Substitutions in a nanobody designed against the HigA antidote protein

The target is a HigA family addiction module antidote protein.

Target sequence: MRKLKPVTPGELLREEFLIPMGLTQYGLAKEIGVPAQRIGDIVGGKRAITADTDLRLCRFFGLSNGYWLRAQAAYDTEVAEEALAKTLAKIRPWAGVPTHAGSRA

Starting nanobody, numbered sequentially along the chain: EVQLVESGGGLVQPGGSLRLSCAASGFSIFYSAGIGWVRRAPGKGEELVAYINPLAEVTDYADSVKGRFTISADISKNTAYLQMNSLRVEDTAVYYCAKGLFFRRNDYSHWGQGTLVTVSS

A model of the two together, with the target as the first chain:
């Protein structure tokens, strides 16, 4: 099955929040009290989400804390998984590790 | 292109169970404004039955189905599910899977074709 392209937190911010709301990067930066370049770098995929930025965005948008950190982790994991496929195949799972947890299979 | 394909509908007796599936393509459920299950019964309007946004850690249900229906998502399969237990005749409807709009929670940008659930003896 062809996988969907990984989505950066910045892409998520622009496509699902800024554009639909008609909110500029500058306007967002002003509302959450950060330099505009921070928002621009995040949207451009040049800057990772930190806890500081996550909390500010979550407060502003009314999201549960960690929303943007979870998006960042998903992106990073998805990209790394592809890049490390051969390396991971050489790592032998510990013998007592369950084959799956059931709820996230 | 965004597509949503429902499956799992059918005829079932009162008290029975069904599981509906919503296979999404062209977007990631995880990176979306969420997935809703909406039903339309003859002579009635649309009712949002269940909603899930995994990234936001939000689930919500209509009062009419709380305790009986469970929404879930399998991110690796890009599929949402609606487990329907203790079904009643009034649950008879066409069930649609829909992709949400974050700031228009009453609006959905894309809809599936629907799957019919009939509950009768």
């Amino acid at each position: 099955m062809r996988k969907l392209k990984p989505v950066t937190p910045g892409e998520l911010l622009r496509e699902e929040f800024l554009i639909p709301m008609g909110l500029t990067q500058y306007g967002l930066a002003k509302e959450i009290g950060v330099p505009a370049q921070r928002i621009g770098d995040i949207v451009g995929g040049k800057r990772a989400i930190t806890a500081d930025t996550d909390l500010r965005l979550c407060r502003f948008f009314g999201l549960s804390n960690g929303y943007w950190l979870r998006a960042q982790a998903a992106y990073d994991t998805e990209v790394a998984e592809e890049a490390l496929a051969k390396t991971l195949a050489k790592i032998r799972p510990w013998a007592g590790v369950p084959t799956h947890a059931g709820s996230r299979a | 292109e965004v597509q949503l394909v429902e499956s799992g509908g059918g005829l079932v007796q009162p008290g029975g169970s069904l599981r509906l599936s919503c296979a999404a393509s062209g977007f990631s459920i995880f990176y979306s404004a969420g997935i809703g299950w909406v039903r339309r019964a003859p002579g009635k309007g649309e009712e949002l039955v269940a909603y899930i946004n995994p990234l936001a850690e939000v689930t919500d249900y209509a009062d009419s189905v709380k305790g009986r229906f469970t929404i879930s998502a399998d991110i690796s399969k890009n599929t949402a599910y609606l487990q329907m237990n203790s079904l009643r005749v009034e649950d008879t409807a066409v069930y649609y899977c829909a992709k949400g709009l974050f700031f228009r929670r009453n609006d959905y940008s894309h809809w599936g074709q629907g799957t019919l659930v009939t509950v009768s003896s």

Every structure and every effect on binding described here is a computed prediction rather than a measurement.

The first candidate carries F103A in CDR3 and is predicted to be harmless, with no real gain either. The binder's Phe103 rests against target Phe17, and the much smaller alanine still reaches that residue, while binder Tyr31 picks up a contact with target Pro6. The ring at 103 therefore seems dispensable. The starting design remains the incumbent, the design on which the next candidate is built and against which it is judged.

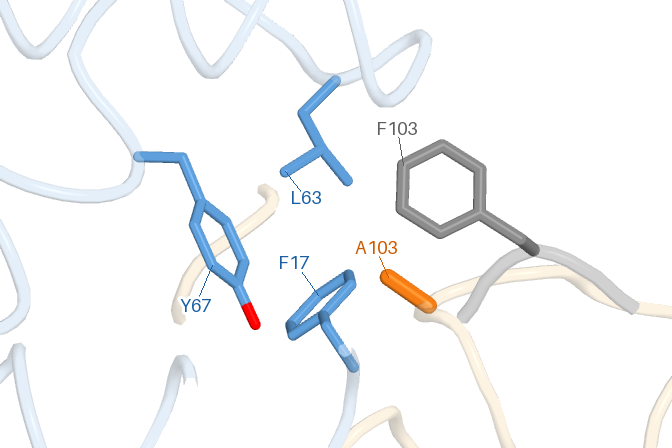
F103A near target Phe17, Leu63 and Tyr67, with the old binder laid onto the new pose, the old side chain gray, the new one orange and target residues blue. Each close-up shows one of several predicted models, with close polar atoms joined by dashes; the text counts only contacts that most of the models share.

Combining F30R with S109D is predicted to be harmful. In CDR1, Arg30 lies against target Ala74 as phenylalanine did, and binder Tyr31 gains a hydrogen bond to target Glu78. Binder position 109 makes no lasting contact in either form. A charged side chain may be a poor partner for alanine's methyl group, though the two substitutions cannot be separated.

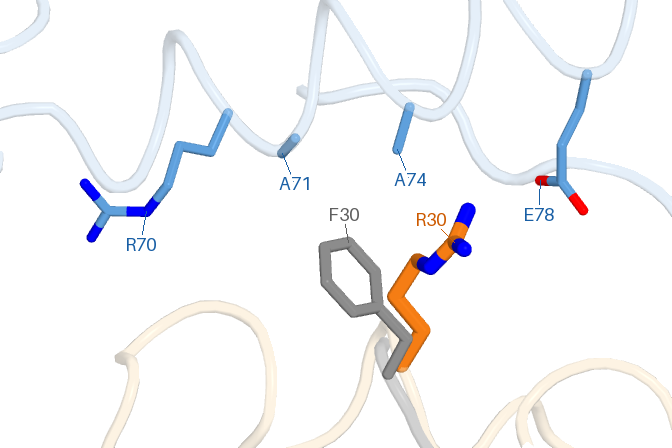
F30R beside target Arg70, Ala71, Ala74 and Glu78.

A33S, alone in CDR1, is predicted to be helpful. The binder's Ala33 only grazes target Glu16, whereas Ser33 hydrogen-bonds to it through both backbone and side chain. A small hydroxyl is a natural partner for a carboxylate, and probably earns the gain by adding a donor with little extra bulk. This candidate becomes the incumbent.

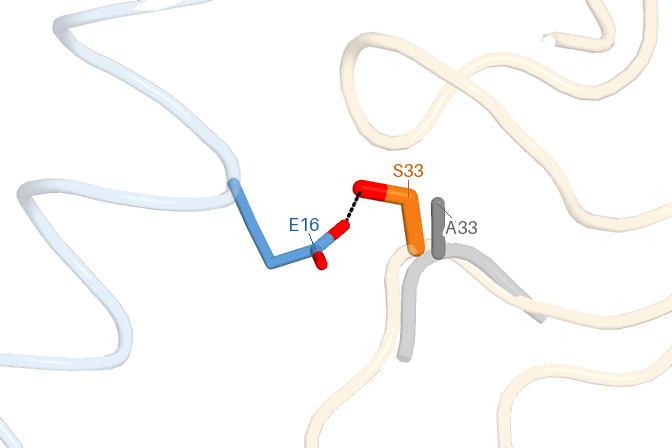
A33S beside target Glu16.

The prediction for F30W with S33H is that the pair is harmful. Binder Trp30 keeps the contact with target Ala74. His33 trades serine's hydrogen bonds for one to the backbone of target Glu16 and leans on Glu16 and Phe17, while binder Phe103 loses target Leu63. Histidine may suit the acid less well than serine does, but the larger tryptophan could share the blame.

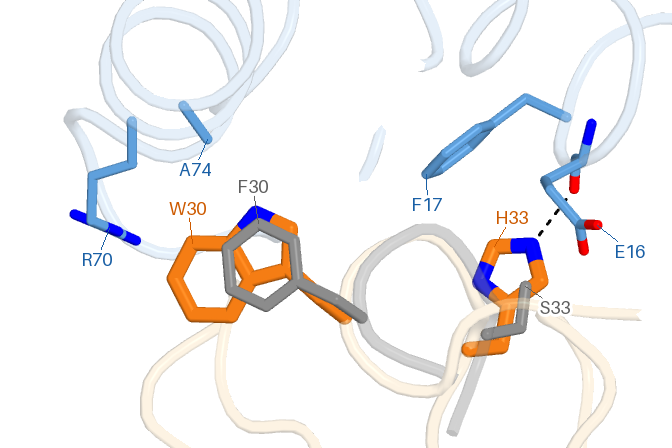
S33H and F30W with target Glu16, Phe17, Arg70 and Ala74.

In CDR3, F102Y is predicted to be neutral. Either ring lies against target Pro20 and Met21, and the added hydroxyl finds no steady partner here. Binder Phe103 again loses target Leu63, this time at no evident cost, suggesting that this contact matters little. The incumbent keeps Phe102.

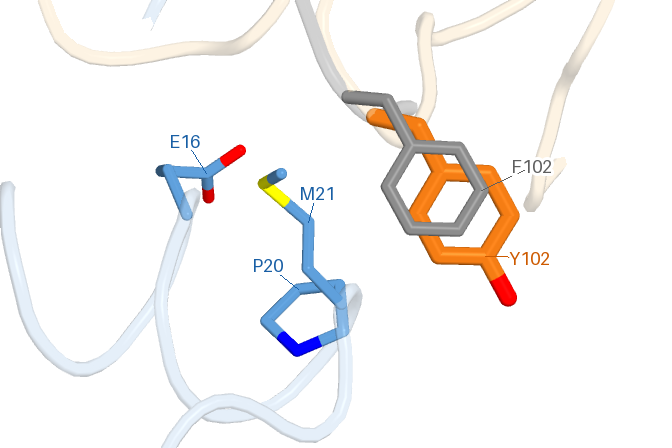
F102Y beside target Glu16, Pro20 and Met21.

Together, the CDR3 substitutions K99H and F102D are predicted to be very harmful. The salt bridge from binder Lys99 to target Glu16 becomes a hydrogen bond from histidine, and Asp102 keeps target Met21 but loses Pro20. Binder Phe103 leaves target Phe17, and new contacts from binder Tyr31 and Ser32 do not compensate. Removing a positive charge while adding a negative one plausibly makes the loop a worse match for the target's Glu16.

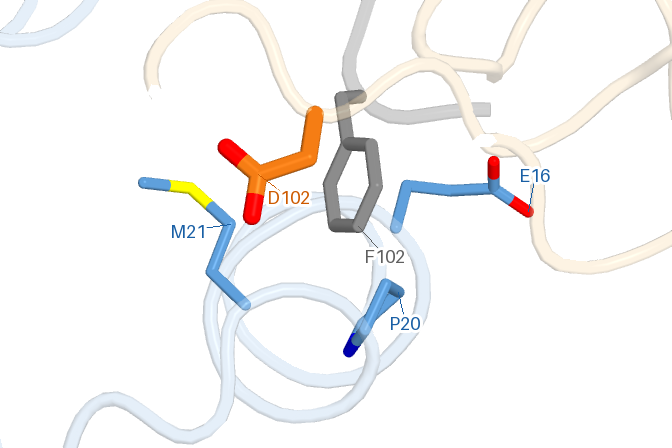
F102D beside target Glu16, Pro20 and Met21.

A candidate bearing S33A and E57G is predicted to be strongly harmful. Binder Ala33 retains the backbone hydrogen bond to target Glu16 but lacks the hydroxyl, undoing the earlier gain. In CDR2, Glu57 had rested against target Arg70, where glycine makes no lasting contact. Both losses probably contribute, and glycine may also loosen the loop.

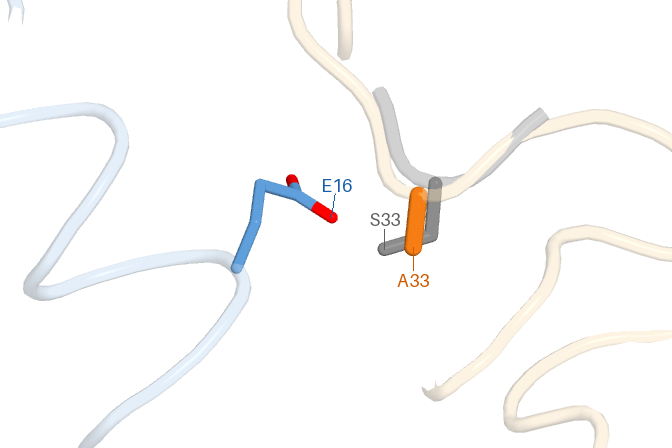
S33A beside target Glu16.

K99G with R104K is predicted to be severely harmful. In the incumbent, Lys99 pairs with target Glu16, while Arg104 has no stable partner on the target. The candidate cannot be placed reliably, so its contacts are unknown. Loss of the salt bridge is the likelier cause, since the substitution at 104 conserves charge.

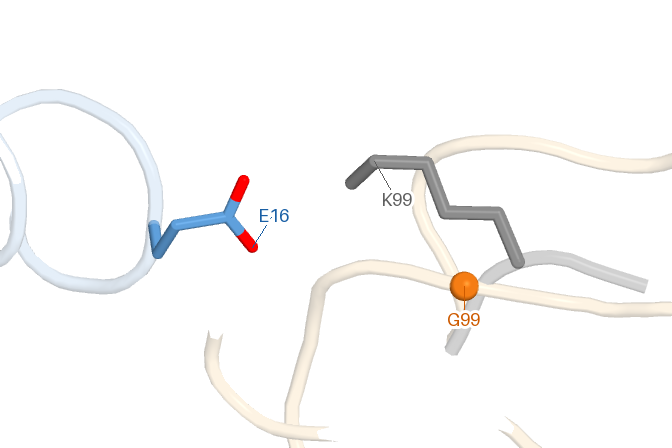
K99G with target Glu16.

When F30R is paired with S33A, the result is predicted to be very harmful. Binder Arg30 still meets target Ala74, and Ala33 again holds target Glu16 through its backbone alone. CDR3 also shifts: Phe102 exchanges target Pro20 for Phe17 and Leu63, while Phe103 leaves those two for target Met21. Each substitution has already appeared in an unfavorable pair, so their costs may be adding up.

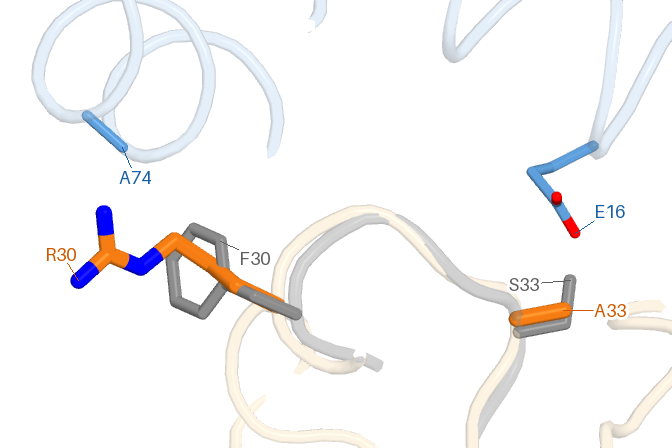
S33A and F30R with target Glu16 and Ala74.

Y31L and K99A are jointly predicted to be highly harmful. The incumbent's Tyr31, in CDR1, lies against target Val7 and Ala74, and its Lys99 supplies the charge opposite target Glu16. No trustworthy pose emerges for the candidate. Alanine cannot form the salt bridge and leucine lacks tyrosine's flat ring and hydroxyl, so either could be responsible.

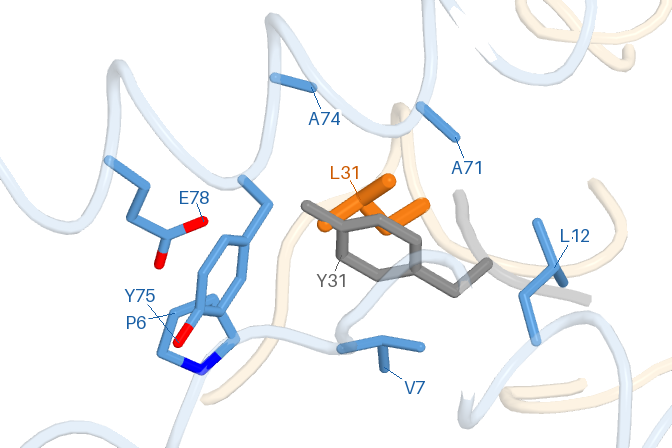
Y31L among target Pro6, Val7, Leu12, Ala71, Ala74, Tyr75 and Glu78.

The pairing of G26V with F102V is predicted to be helpful. In CDR1, Val26 brushes target Leu4, with which glycine had no steady contact. In CDR3, Val102 gives up the ring's packing against target Pro20 and Met21 and gains nothing in its place. These contacts do not explain the improvement, and neither substitution can be credited alone. Both join Ser33 in the new incumbent.

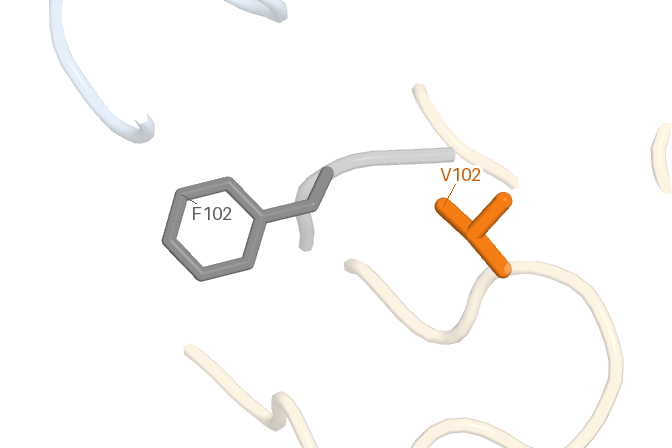
F102V with the old binder laid onto the new pose and no target residue close enough to be drawn.

F27I plus E57Q is predicted to be very harmful. The incumbent's Phe27 only skims target Leu4, but its Glu57 both lies against target Arg70 and forms a salt bridge with it. The candidate's placement is too uncertain to read. Glutamine keeps glutamate's size without its charge, which points to the salt bridge, although Phe27 may also help shape CDR1.

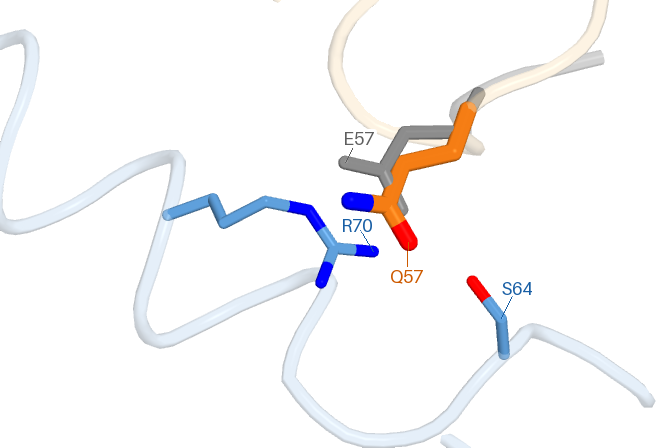
E57Q with target Ser64 and Arg70.

Introducing S33K and L55S is predicted to be severely harmful. The incumbent's Leu55, in CDR2, nestles against Tyr67, Arg70 and Ala71 on a target helix, and its backbone hydrogen-bonds to Arg70. With no dependable model of the new complex, the cause has to be inferred. Serine would remove much of that nonpolar surface, and lysine at 33, despite its complementary charge, may be too long to replace serine beside target Glu16.

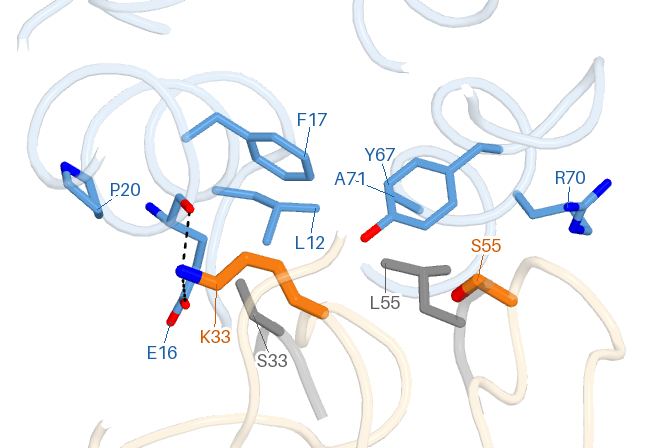
L55S and S33K with target residues including Glu16, Phe17, Tyr67, Arg70 and Ala71.

Within CDR1, S28I with Y31A is predicted to be strongly harmful. Binder Ser28 had only a glancing contact with target Leu4, whereas Tyr31 packed against target Val7 and Ala74 and hydrogen-bonded to the backbone of Tyr75. The candidate finds no convincing position on the target. Removal of the tyrosine is the more plausible cause, in keeping with the earlier leucine variant.

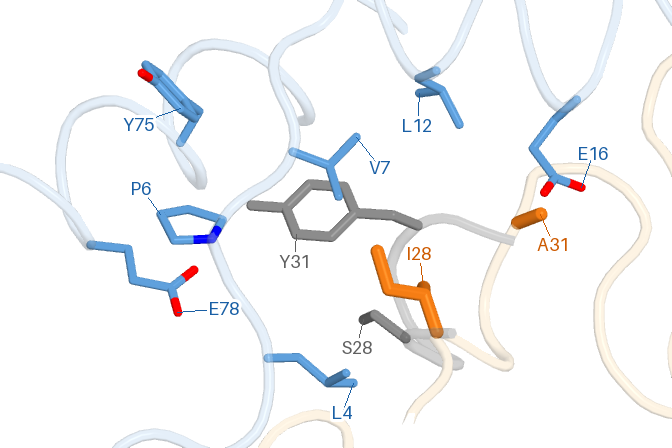
Y31A and S28I laid onto the earlier design's pose, with target residues including Leu4, Val7, Tyr75 and Glu78.

For F30M with E57L, the effect is predicted to be harmful. Binder Met30 hardly reaches target Ala74, where phenylalanine had packed. Leu57 still rests on target Arg70 but cannot form the salt bridge. That remaining contact might be why the setback is smaller than in the candidate with Gly57, though the accompanying substitutions and the incumbents differ.

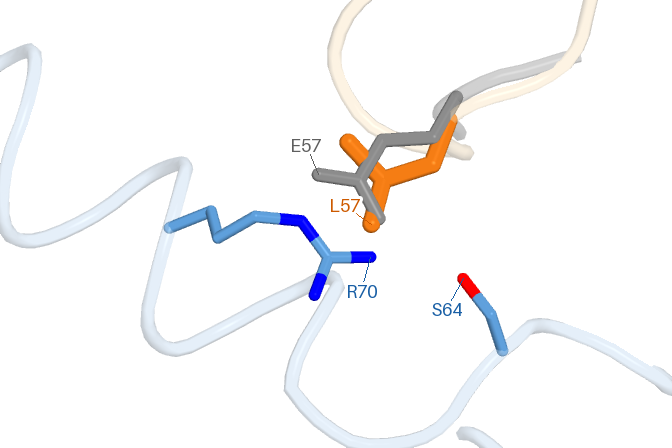
E57L beside target Ser64 and Arg70.

S32V accompanied by L55Y is predicted to be highly harmful. The incumbent's Ser32 sits at the fringe of target Glu16 and Tyr67, and its Leu55 fits against target Tyr67, Arg70 and Ala71. No reliable pose shows what replaces these contacts. Both substitutions add bulk near the same target tyrosine, so crowding is a reasonable guess.

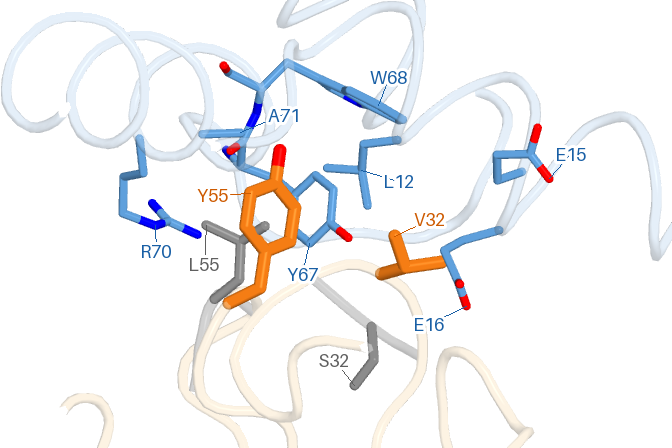
L55Y and S32V laid onto the earlier design's pose, with target residues including Glu16, Tyr67, Arg70 and Ala71.

The candidate with F27Y and K99Q is predicted to be very harmful. Tyrosine adds only a hydroxyl to a binder ring that scarcely met target Leu4, while glutamine removes the charge that paired with target Glu16. The new contacts cannot be assigned with confidence, but the result suggests that a neutral hydrogen-bond donor is not enough at binder position 99.

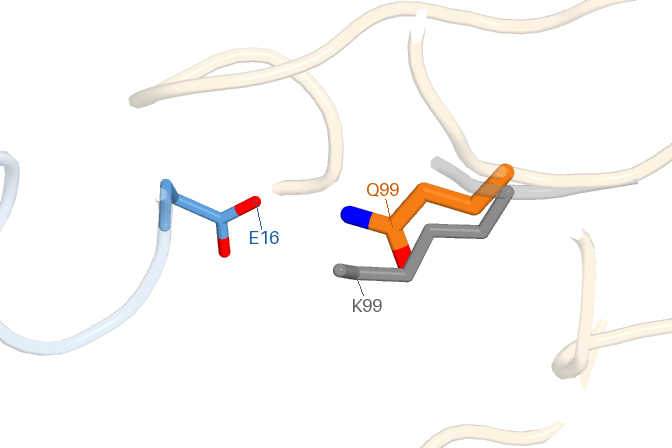
K99Q laid onto the earlier design's pose, with target Glu16.

Side by side in CDR3, V102Y and F103G are predicted to be helpful. Where Val102 had no lasting contact, Tyr102 lies against target Pro20 and Met21, hydrogen-bonds to the backbone of Pro20, and makes a backbone-to-backbone hydrogen bond with target Glu16. Binder Phe103 had only grazed target Gly62, and Gly103 lightly touches target Phe17, Leu63 and Tyr67. Elsewhere, binder Tyr31 gains packing against target Pro6 and Tyr75 and a hydrogen bond to the backbone of Ala74, while binder Ser33 loses its backbone bond to Glu16. Since tyrosine at 102 was earlier no better than phenylalanine, glycine may be letting the loop seat it more favorably, though no candidate isolates that effect. Both substitutions pass into the incumbent.

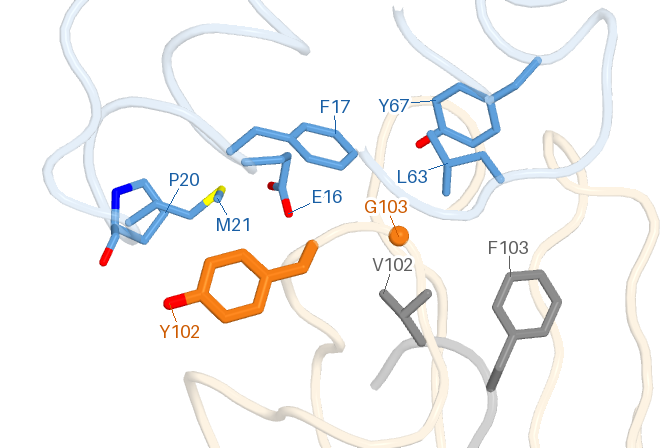
V102Y and F103G with the old binder laid onto the new pose, among target Glu16, Phe17, Pro20, Met21, Leu63 and Tyr67.

Making S28F and K99R together is predicted to be severely harmful. The incumbent's Ser28 just brushes target Leu4, and its Lys99 holds the salt bridge to target Glu16. The candidate has no well-defined pose. Arginine preserves the charge, so lysine's shape may matter as well, but a bulky phenylalanine at 28 could also be disrupting CDR1.

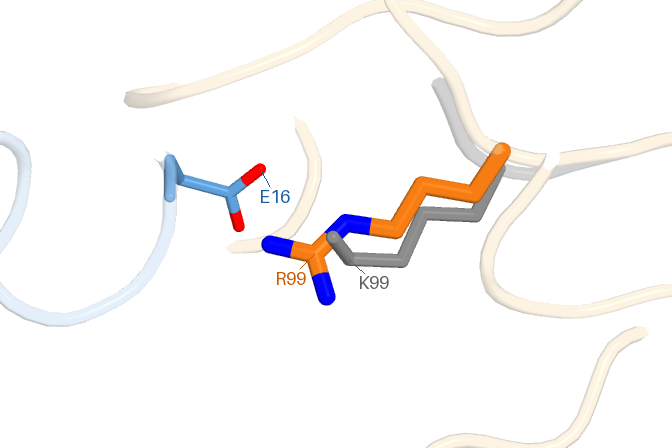
K99R laid onto the earlier design's pose, with target Glu16.

The best design overall carries G26V, A33S, F102Y and F103G relative to the start. It is predicted to be a far better binder than the starting nanobody, and its interface is modelled with confidence.

Final sequence: EVQLVESGGGLVQPGGSLRLSCAASVFSIFYSSGIGWVRRAPGKGEELVAYINPLAEVTDYADSVKGRFTISADISKNTAYLQMNSLRVEDTAVYYCAKGLYGRRNDYSHWGQGTLVTVSS

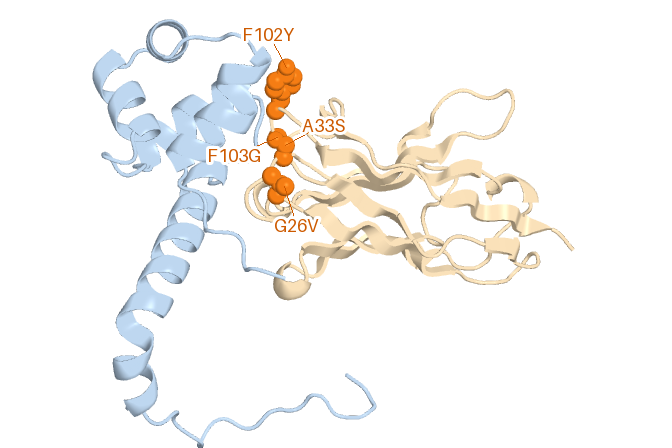
The whole final complex, with the target pale blue, the binder pale orange and the side chains that differ from the start as orange spheres.

The predictions favor a binder that meets target Glu16 with a lysine at 99 and a small hydrogen-bond donor at 33. Serine at 33 is the only gain traced to a single substitution, and candidates with alanine, histidine or lysine there fare worse. Every candidate that replaces Lys99, even with arginine, fares far worse, although each also carries a second substitution.

Along the target helix spanning Tyr67 to Glu78, the predictions favor keeping the starting side chains, again on the evidence of paired substitutions. Binder Leu55 offers a medium-sized nonpolar group to target Tyr67, Arg70 and Ala71, Glu57 offers a negative charge to target Arg70, and Phe30 covers target Ala74. Binder Tyr31 links target Pro6 and Val7 to that helix through packing and hydrogen bonds.

CDR3 positions 102 and 103 allow more freedom. The favored combination is tyrosine against target Pro20 and Met21 followed by glycine, in a design that also has valine at 26, whose own contribution is unresolved. The predictions argue against removing the binder's charges at 99 and 57, placing an acid at 102, stripping the ring from 31, exchanging Phe30 for arginine, tryptophan or methionine, enlarging 32 or 33, and making 55 much smaller or larger.